Side-chain swaps in a nanobody designed against an EndoIII-related endonuclease

The starting design is a 124-residue nanobody (VHH) with no reliably modelled position on its target, an EndoIII-related endonuclease from Bacillota, or possibly one domain of it. All structures and changes in binding described here are predictions, not measurements. Residues are numbered sequentially along each chain, not by an antibody scheme.

Target: MVLSNAFSKDAIAVDTHVFRVSNRIGLADSKDVLTTEKQLMEIIPKNLWSISHHLLIYHGRNLCTARKPKCDKCPVKEFCLYFKGRKI

Starting design: DVQLVESGGGLVHPGGSLRLSCAASGRTSDIRTTGWFRQAPGKDREFVAAIYWLSGKTYYADSVQGRFTISRDNDKNSVYLQMNSLKPEDTAVYYCAAAYTYRDPYDPSNYNYWGRGTQVTVSS

A model of the two together, with the target as the first chain:
Amino acid sequence: MVLSNAFSKDAIAVDTHVFRVSNRIGLADSKDVLTTEKQLMEIIPKNLWSISHHLLIYHGRNLCTARKPKCDKCPVKEFCLYFKGRKI
Amino acid sequence: DVQLVESGGGLVHPGGSLRLSCAASGRTSDIRTTGWFRQAPGKDREFVAAIYWLSGKTYYADSVQGRFTISRDNDKNSVYLQMNSLKPEDTAVYYCAAAYTYRDPYDPSNYNYWGRGTQVTVSS
């Protein structure tokens, strides 16, 4: 995974948090990191790639955790396909 | 749980214009992609255009690029297809479709909901 935030604005780095959160919300729909990165780059305006990366990581660490995500406190639950039962 | 209703079809002379509308209702916050497909009699359903619901990014079939414009109005949960410079080969039933995914908007199998269609006829 390439870190796009600190040294490049040409990609969105997809770590385990970005991968989990983006696929749960429905910003991406893929089982692999490369495809997830491509999908996120297609839907997020380039000037927002860095801040989007940080927000997704923060969200994954603090609310949308791998186990027992805190969906009742999630500010985007109304748009989240995982919360709405479209994704496992 | 998502319903799509197309409108705006009709008869138009070659070179004319039509604007199709697709009104979405129900669980519209689940939609990630809305697209337009068309089907002429005896032919397979073919991709026309698509728009991503969040970013507004658009995709077009080569045959309509530069002539058709897809757009959306999030306040009305509606997507539009402005069709300019219409040709007889554009004659078809036009279907609105919606998907939960940003995966390959060109592939009709990725779309979960379909409208009933609206006829567009381009004839002298």

Trial 1. The swap p.Tyr106Arg, in the binder's CDR3, is predicted to bind about as well as the starting design, which remains the running best. A positive side chain replaces an aromatic one, but neither version settles on the target, so no contacts can be compared.

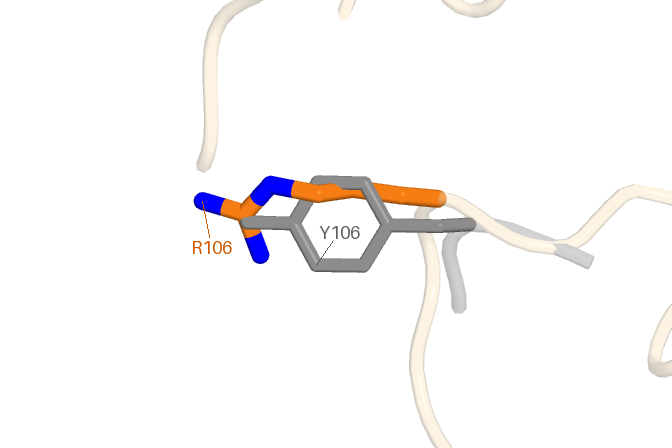
Close-up of p.Tyr106Arg, with the old side chain gray and the new one orange; target residues, blue in these close-ups, are too distant to be drawn here. The close-ups each come from a single predicted structure, whose polar contacts are dashed; only those that persist from model to model count as bonds in the text.

Trial 2. In CDR2, p.Tyr52Gln is computed to be roughly neutral and is not kept. The placement stays uncertain with either the ring or the flexible amide.

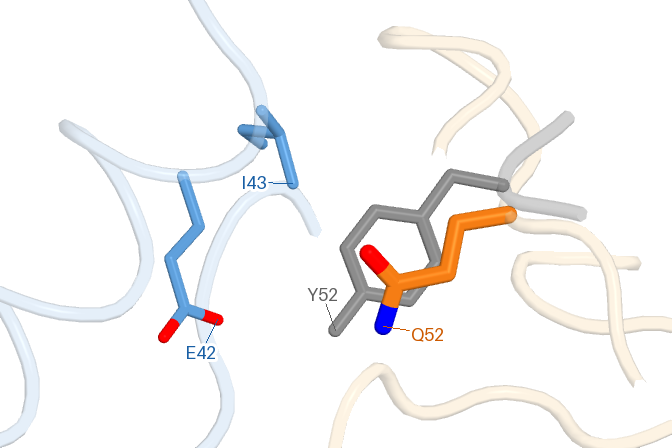
p.Tyr52Gln, with target Glu42 and Ile43.

Trial 3. With p.Tyr59Trp, also in CDR2, the design is expected to be a weaker binder, and the swap is dropped. Tryptophan is bulkier and lacks the hydroxyl, but without a dependable pose the cause is unknown.

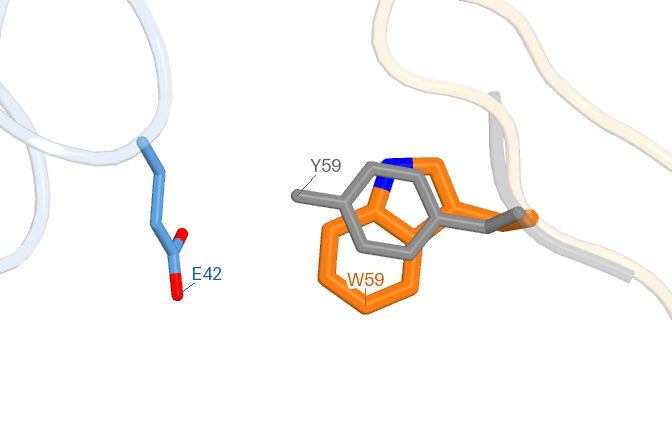
p.Tyr59Trp, with target Glu42.

Trial 4. The CDR3 swap p.Arg103Leu is inferior by the score, so arginine stays. Losing a positive charge may matter, although neither model is certain enough to identify a partner for it.

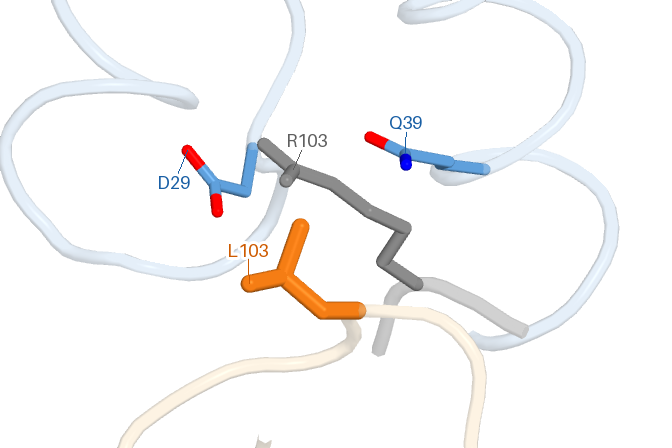
p.Arg103Leu, with target Asp29 and Gln39.

Trial 5. Carrying p.Tyr102Ile in CDR3, the design is predicted to bind better and becomes the running best. It now takes up a credible pose, with Ile102 resting against Gln39 on a target helix. A compact, branched hydrocarbon probably fits this surface more easily than the long tyrosine ring.

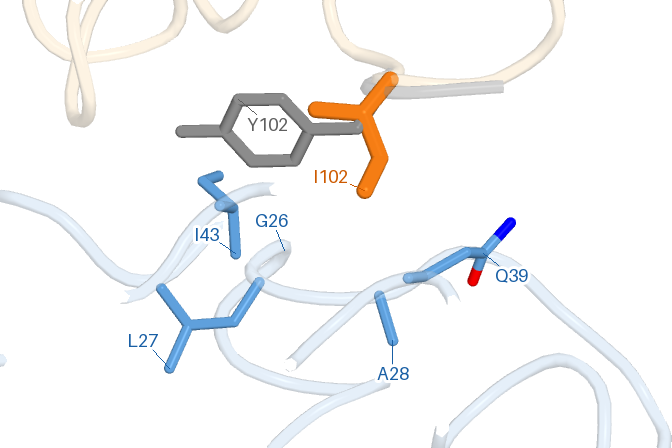
p.Tyr102Ile, with target Gly26, Leu27, Ala28, Gln39 and Ile43.

Trial 6. The CDR2 swap p.Leu54Glu is computed to be strongly unfavorable and is discarded. Leu54 lies against the target's helical Ile43, whereas the glutamate variant has no clear placement. Burying a carboxylate against hydrocarbon likely costs hydration with nothing gained in return.

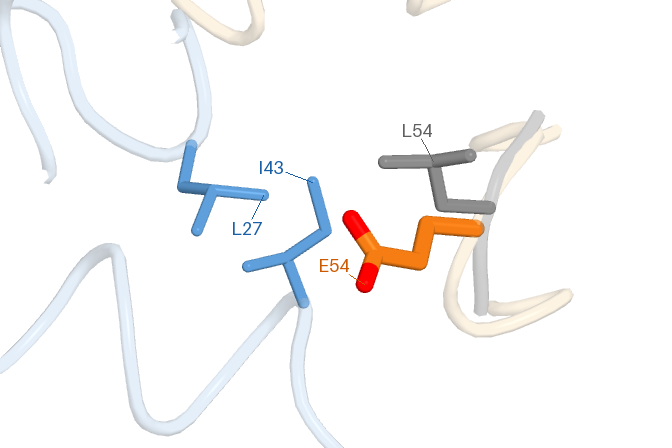
p.Leu54Glu laid onto the earlier design's pose, with target Leu27 and Ile43.

Trial 7. At the same position, p.Leu54Asp is expected to give a much weaker binder, and leucine is retained. The pose again becomes uncertain, and with it the contact with target Ile43. Since acids of both lengths fare alike, the problem appears to be charge in a nonpolar site.

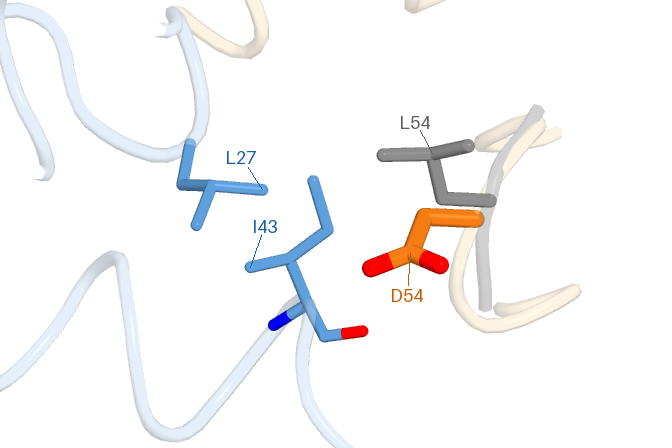
p.Leu54Asp laid onto the earlier design's pose, with target Leu27 and Ile43.

Trial 8. In CDR1, p.Asp30Ser is far inferior by the score and is set aside. Asp30 nestles against target Leu81, Lys84 and Arg86, forming salt bridges with the last two. Neutral serine can make neither bridge, which plausibly explains why the variant finds no stable placement.

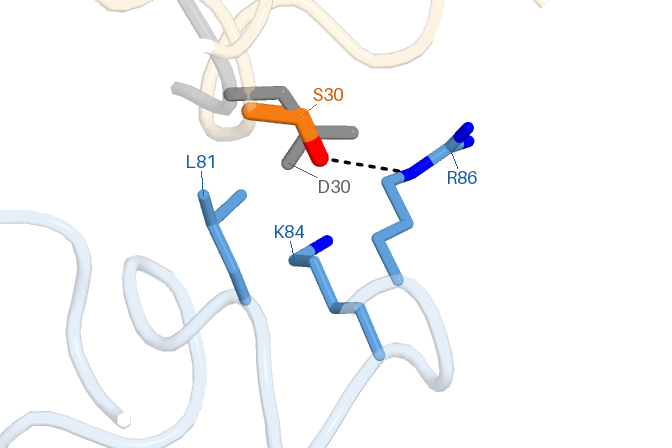
p.Asp30Ser, with target Leu81, Lys84 and Arg86.

Trial 9. The design with p.Arg32Ile + p.Tyr59Glu, in CDR1 and CDR2, is predicted to bind far worse, and neither swap is kept. Arg32 hydrogen-bonds to the backbone of target Ile25, Gly26 and Phe79 and leans on Leu81, while Tyr59 only grazes target Glu42. The variant has no reliable pose. Isoleucine cannot donate those bonds, and glutamate may repel Glu42, so either swap could be responsible.

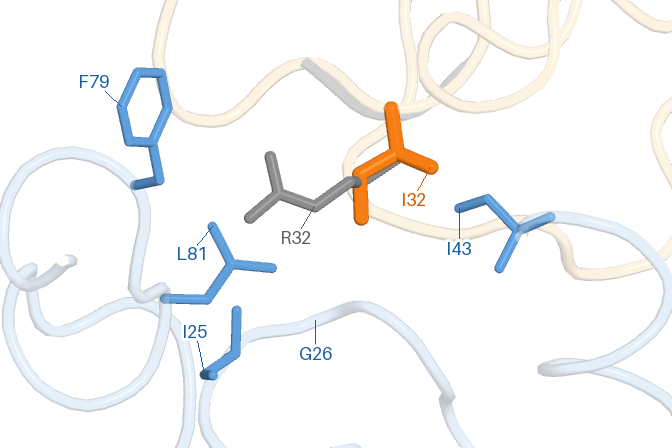
p.Arg32Ile laid onto the earlier design's pose, with target Ile25, Gly26, Ile43, Phe79 and Leu81.

Trial 10. The CDR3 pair p.Tyr100Leu + p.Tyr106Arg is computed to be favorable, and both swaps enter the running best. Tyr100 contacts and hydrogen-bonds to Arg86 in a target loop; Leu100 keeps only the packing. Position 106 makes no lasting contact with either side chain, and the binder's Arg103 loses a salt bridge to target Asp29. These changes do not explain the gain. Although p.Tyr106Arg alone is neutral in trial 1, that design lacks a settled pose, so the credit remains with the pair.

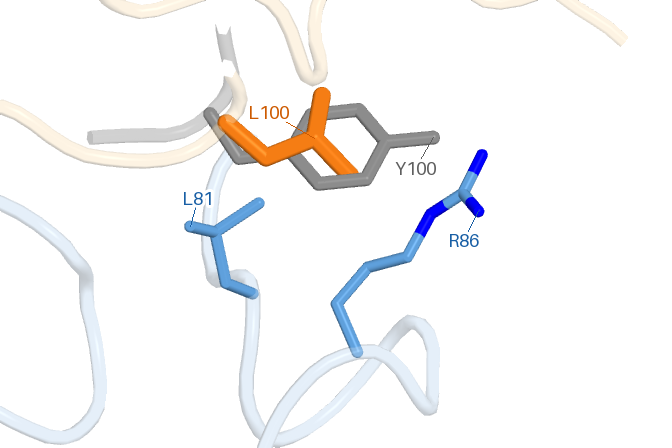
p.Tyr100Leu, with target Leu81 and Arg86.

Trial 11. With p.Lys57Asn in CDR2, the design is expected to be a much weaker binder, so lysine stays. Lys57 only brushes the target's helical Glu42, yet the asparagine variant cannot be placed reliably. So faint a contact hardly accounts for the loss, though longer-range attraction between the opposite charges may contribute.

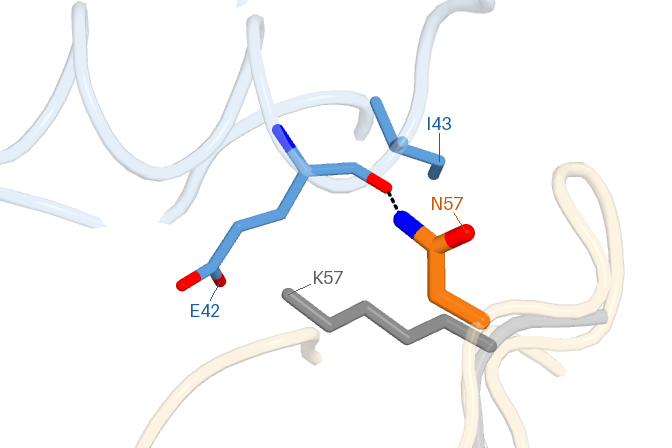
p.Lys57Asn, with target Glu42 and Ile43.

Trial 12. The combination p.Arg32Pro + p.Arg103Met, in CDR1 and CDR3, is far inferior by the score and is not carried forward. In the running best, Arg32 makes its backbone hydrogen bonds and lies along target Phe79 and Leu81, while Arg103 rests on target Asp29. No convincing pose survives the swaps. Proline offers no hydrogen-bond donor and constrains the loop, and methionine removes a charge beside an acid; their effects cannot be separated.

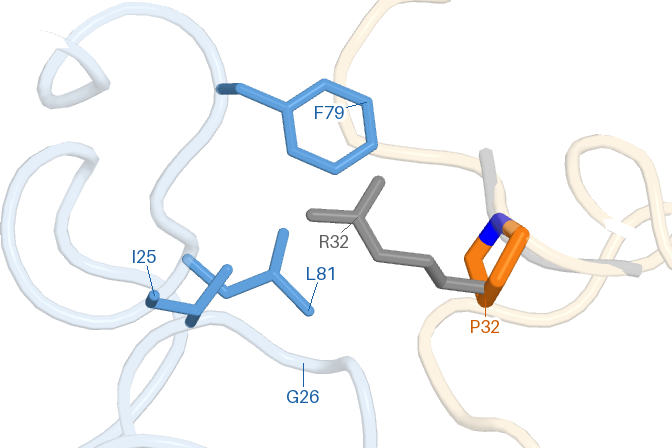
p.Arg32Pro laid onto the earlier design's pose, with target Ile25, Gly26, Phe79 and Leu81.

Trial 13. In CDR1 and CDR2, p.Arg32Lys + p.Leu54Asp is computed to be highly unfavorable, leaving the running best unchanged. Both original residues touch target Phe79, and the variant's placement is uncertain. Lysine keeps the charge but is less suited than arginine's broad guanidinium group to bonding several backbone oxygens. However, p.Leu54Asp alone causes a large predicted loss in trial 7, so little can be concluded about lysine.

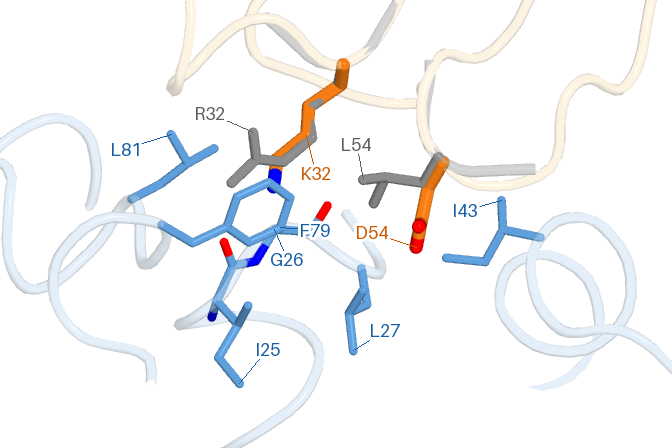
p.Arg32Lys + p.Leu54Asp laid onto the earlier design's pose, with target Ile25, Gly26, Leu27, Ile43, Phe79 and Leu81.

Trial 14. The CDR2 swap p.Ser55Asn is superior by the score and joins the running best. Ser55 simply sits against target Ile43; Asn55 keeps that contact and adds hydrogen bonds to the backbone of Glu42 and Ile43, probably because its amide reaches farther. Elsewhere, the binder's Leu54 gains contact with target Leu27, Ile102 meets Ile43, and Arg103 recovers its salt bridge to Asp29, suggesting a closer fit across both loops.

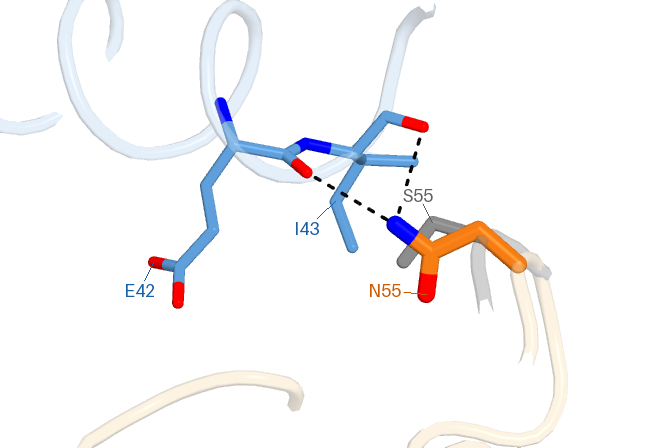
p.Ser55Asn, with target Glu42 and Ile43.

Trial 15. With p.Asp104Asn in CDR3, the design is predicted to bind about equally well, and the swap is not adopted. Neither side chain holds a persistent target contact, which may be why the charge matters little. A new hydrogen bond from the binder's Ser29 to the backbone of target Glu78 brings no evident benefit.

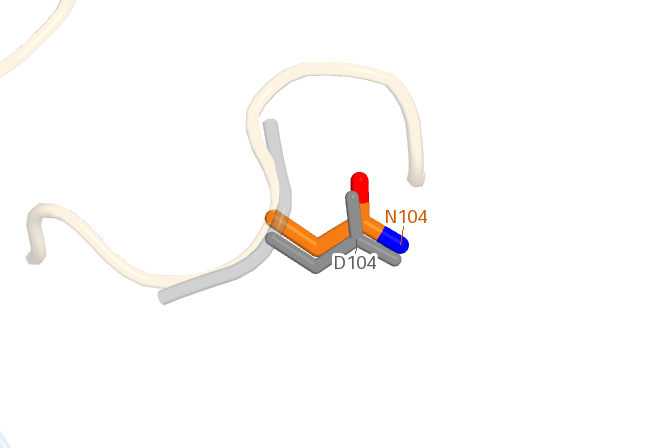
p.Asp104Asn, with no target residue near enough to be drawn.

Trial 16. The CDR3 swap p.Arg103Lys is about level by the score, and arginine is retained. Lysine still lies against Asp29 in a target loop but does not form the salt bridge. A nearby positive charge may be sufficient, consistent with the poorer showing of leucine in trial 4.

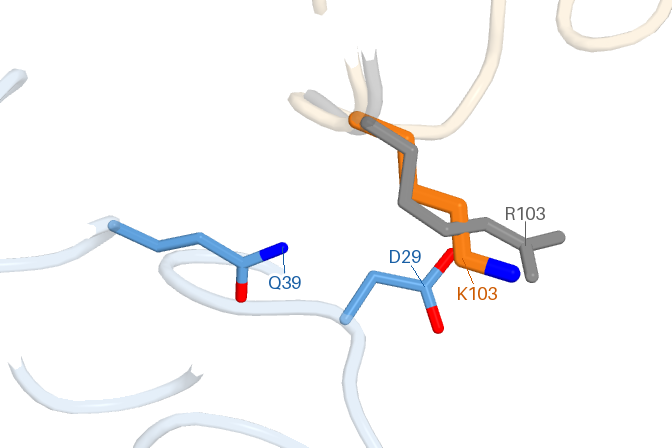
p.Arg103Lys, with target Asp29 and Gln39.

The best design overall is that of trial 14, carrying p.Ser55Asn + p.Tyr100Leu + p.Tyr102Ile + p.Tyr106Arg. It is predicted to bind far better than the starting design, with moderate confidence in the modelled interface.

Final design: DVQLVESGGGLVHPGGSLRLSCAASGRTSDIRTTGWFRQAPGKDREFVAAIYWLNGKTYYADSVQGRFTISRDNDKNSVYLQMNSLKPEDTAVYYCAAALTIRDPRDPSNYNYWGRGTQVTVSS

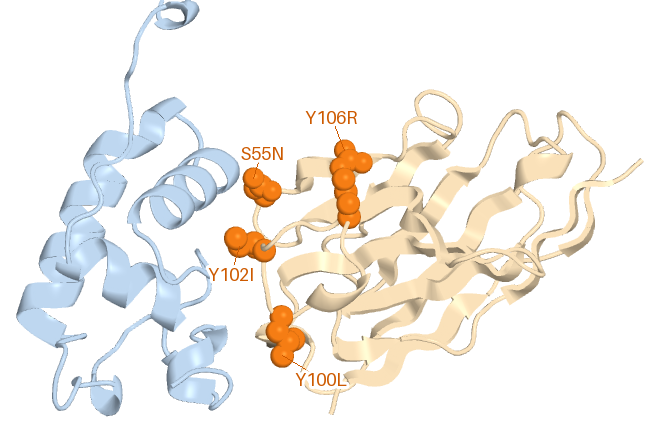
The whole final complex, with the target pale blue, the binder pale orange and side chains that differ from the start as orange spheres.

Against this target, the predictions favor a nonpolar center bordered by complementary charges. The binder's Leu54 covers target Leu27, Ile43 and Phe79, and Ile102 fits against Ala28, Gln39 and Ile43; both sites appear to suit aliphatic side chains. Asn55 supplies an amide for the backbone of target Glu42 and Ile43. Arg32 bonds to the backbone of Ile25, Gly26 and Phe79 and seems worth keeping, although it is never changed alone.

At the basic edge, target Lys84 and Arg86 favor an acid at binder position 30, with Asp1, Leu100 and Tyr113 also engaging Arg86. On the acidic side, target Glu42 forms a salt bridge with Lys57 and is flanked by Tyr52 and Tyr59, while target Asp29 hydrogen-bonds to Thr101 and accepts arginine or lysine at 103. Binder positions 104 and 106 make no lasting contact. The predictions argue most strongly against placing an acid at 54 or removing the charge at 30 or 57, and less strongly against tryptophan at 59, tyrosine at 102 or leucine at 103.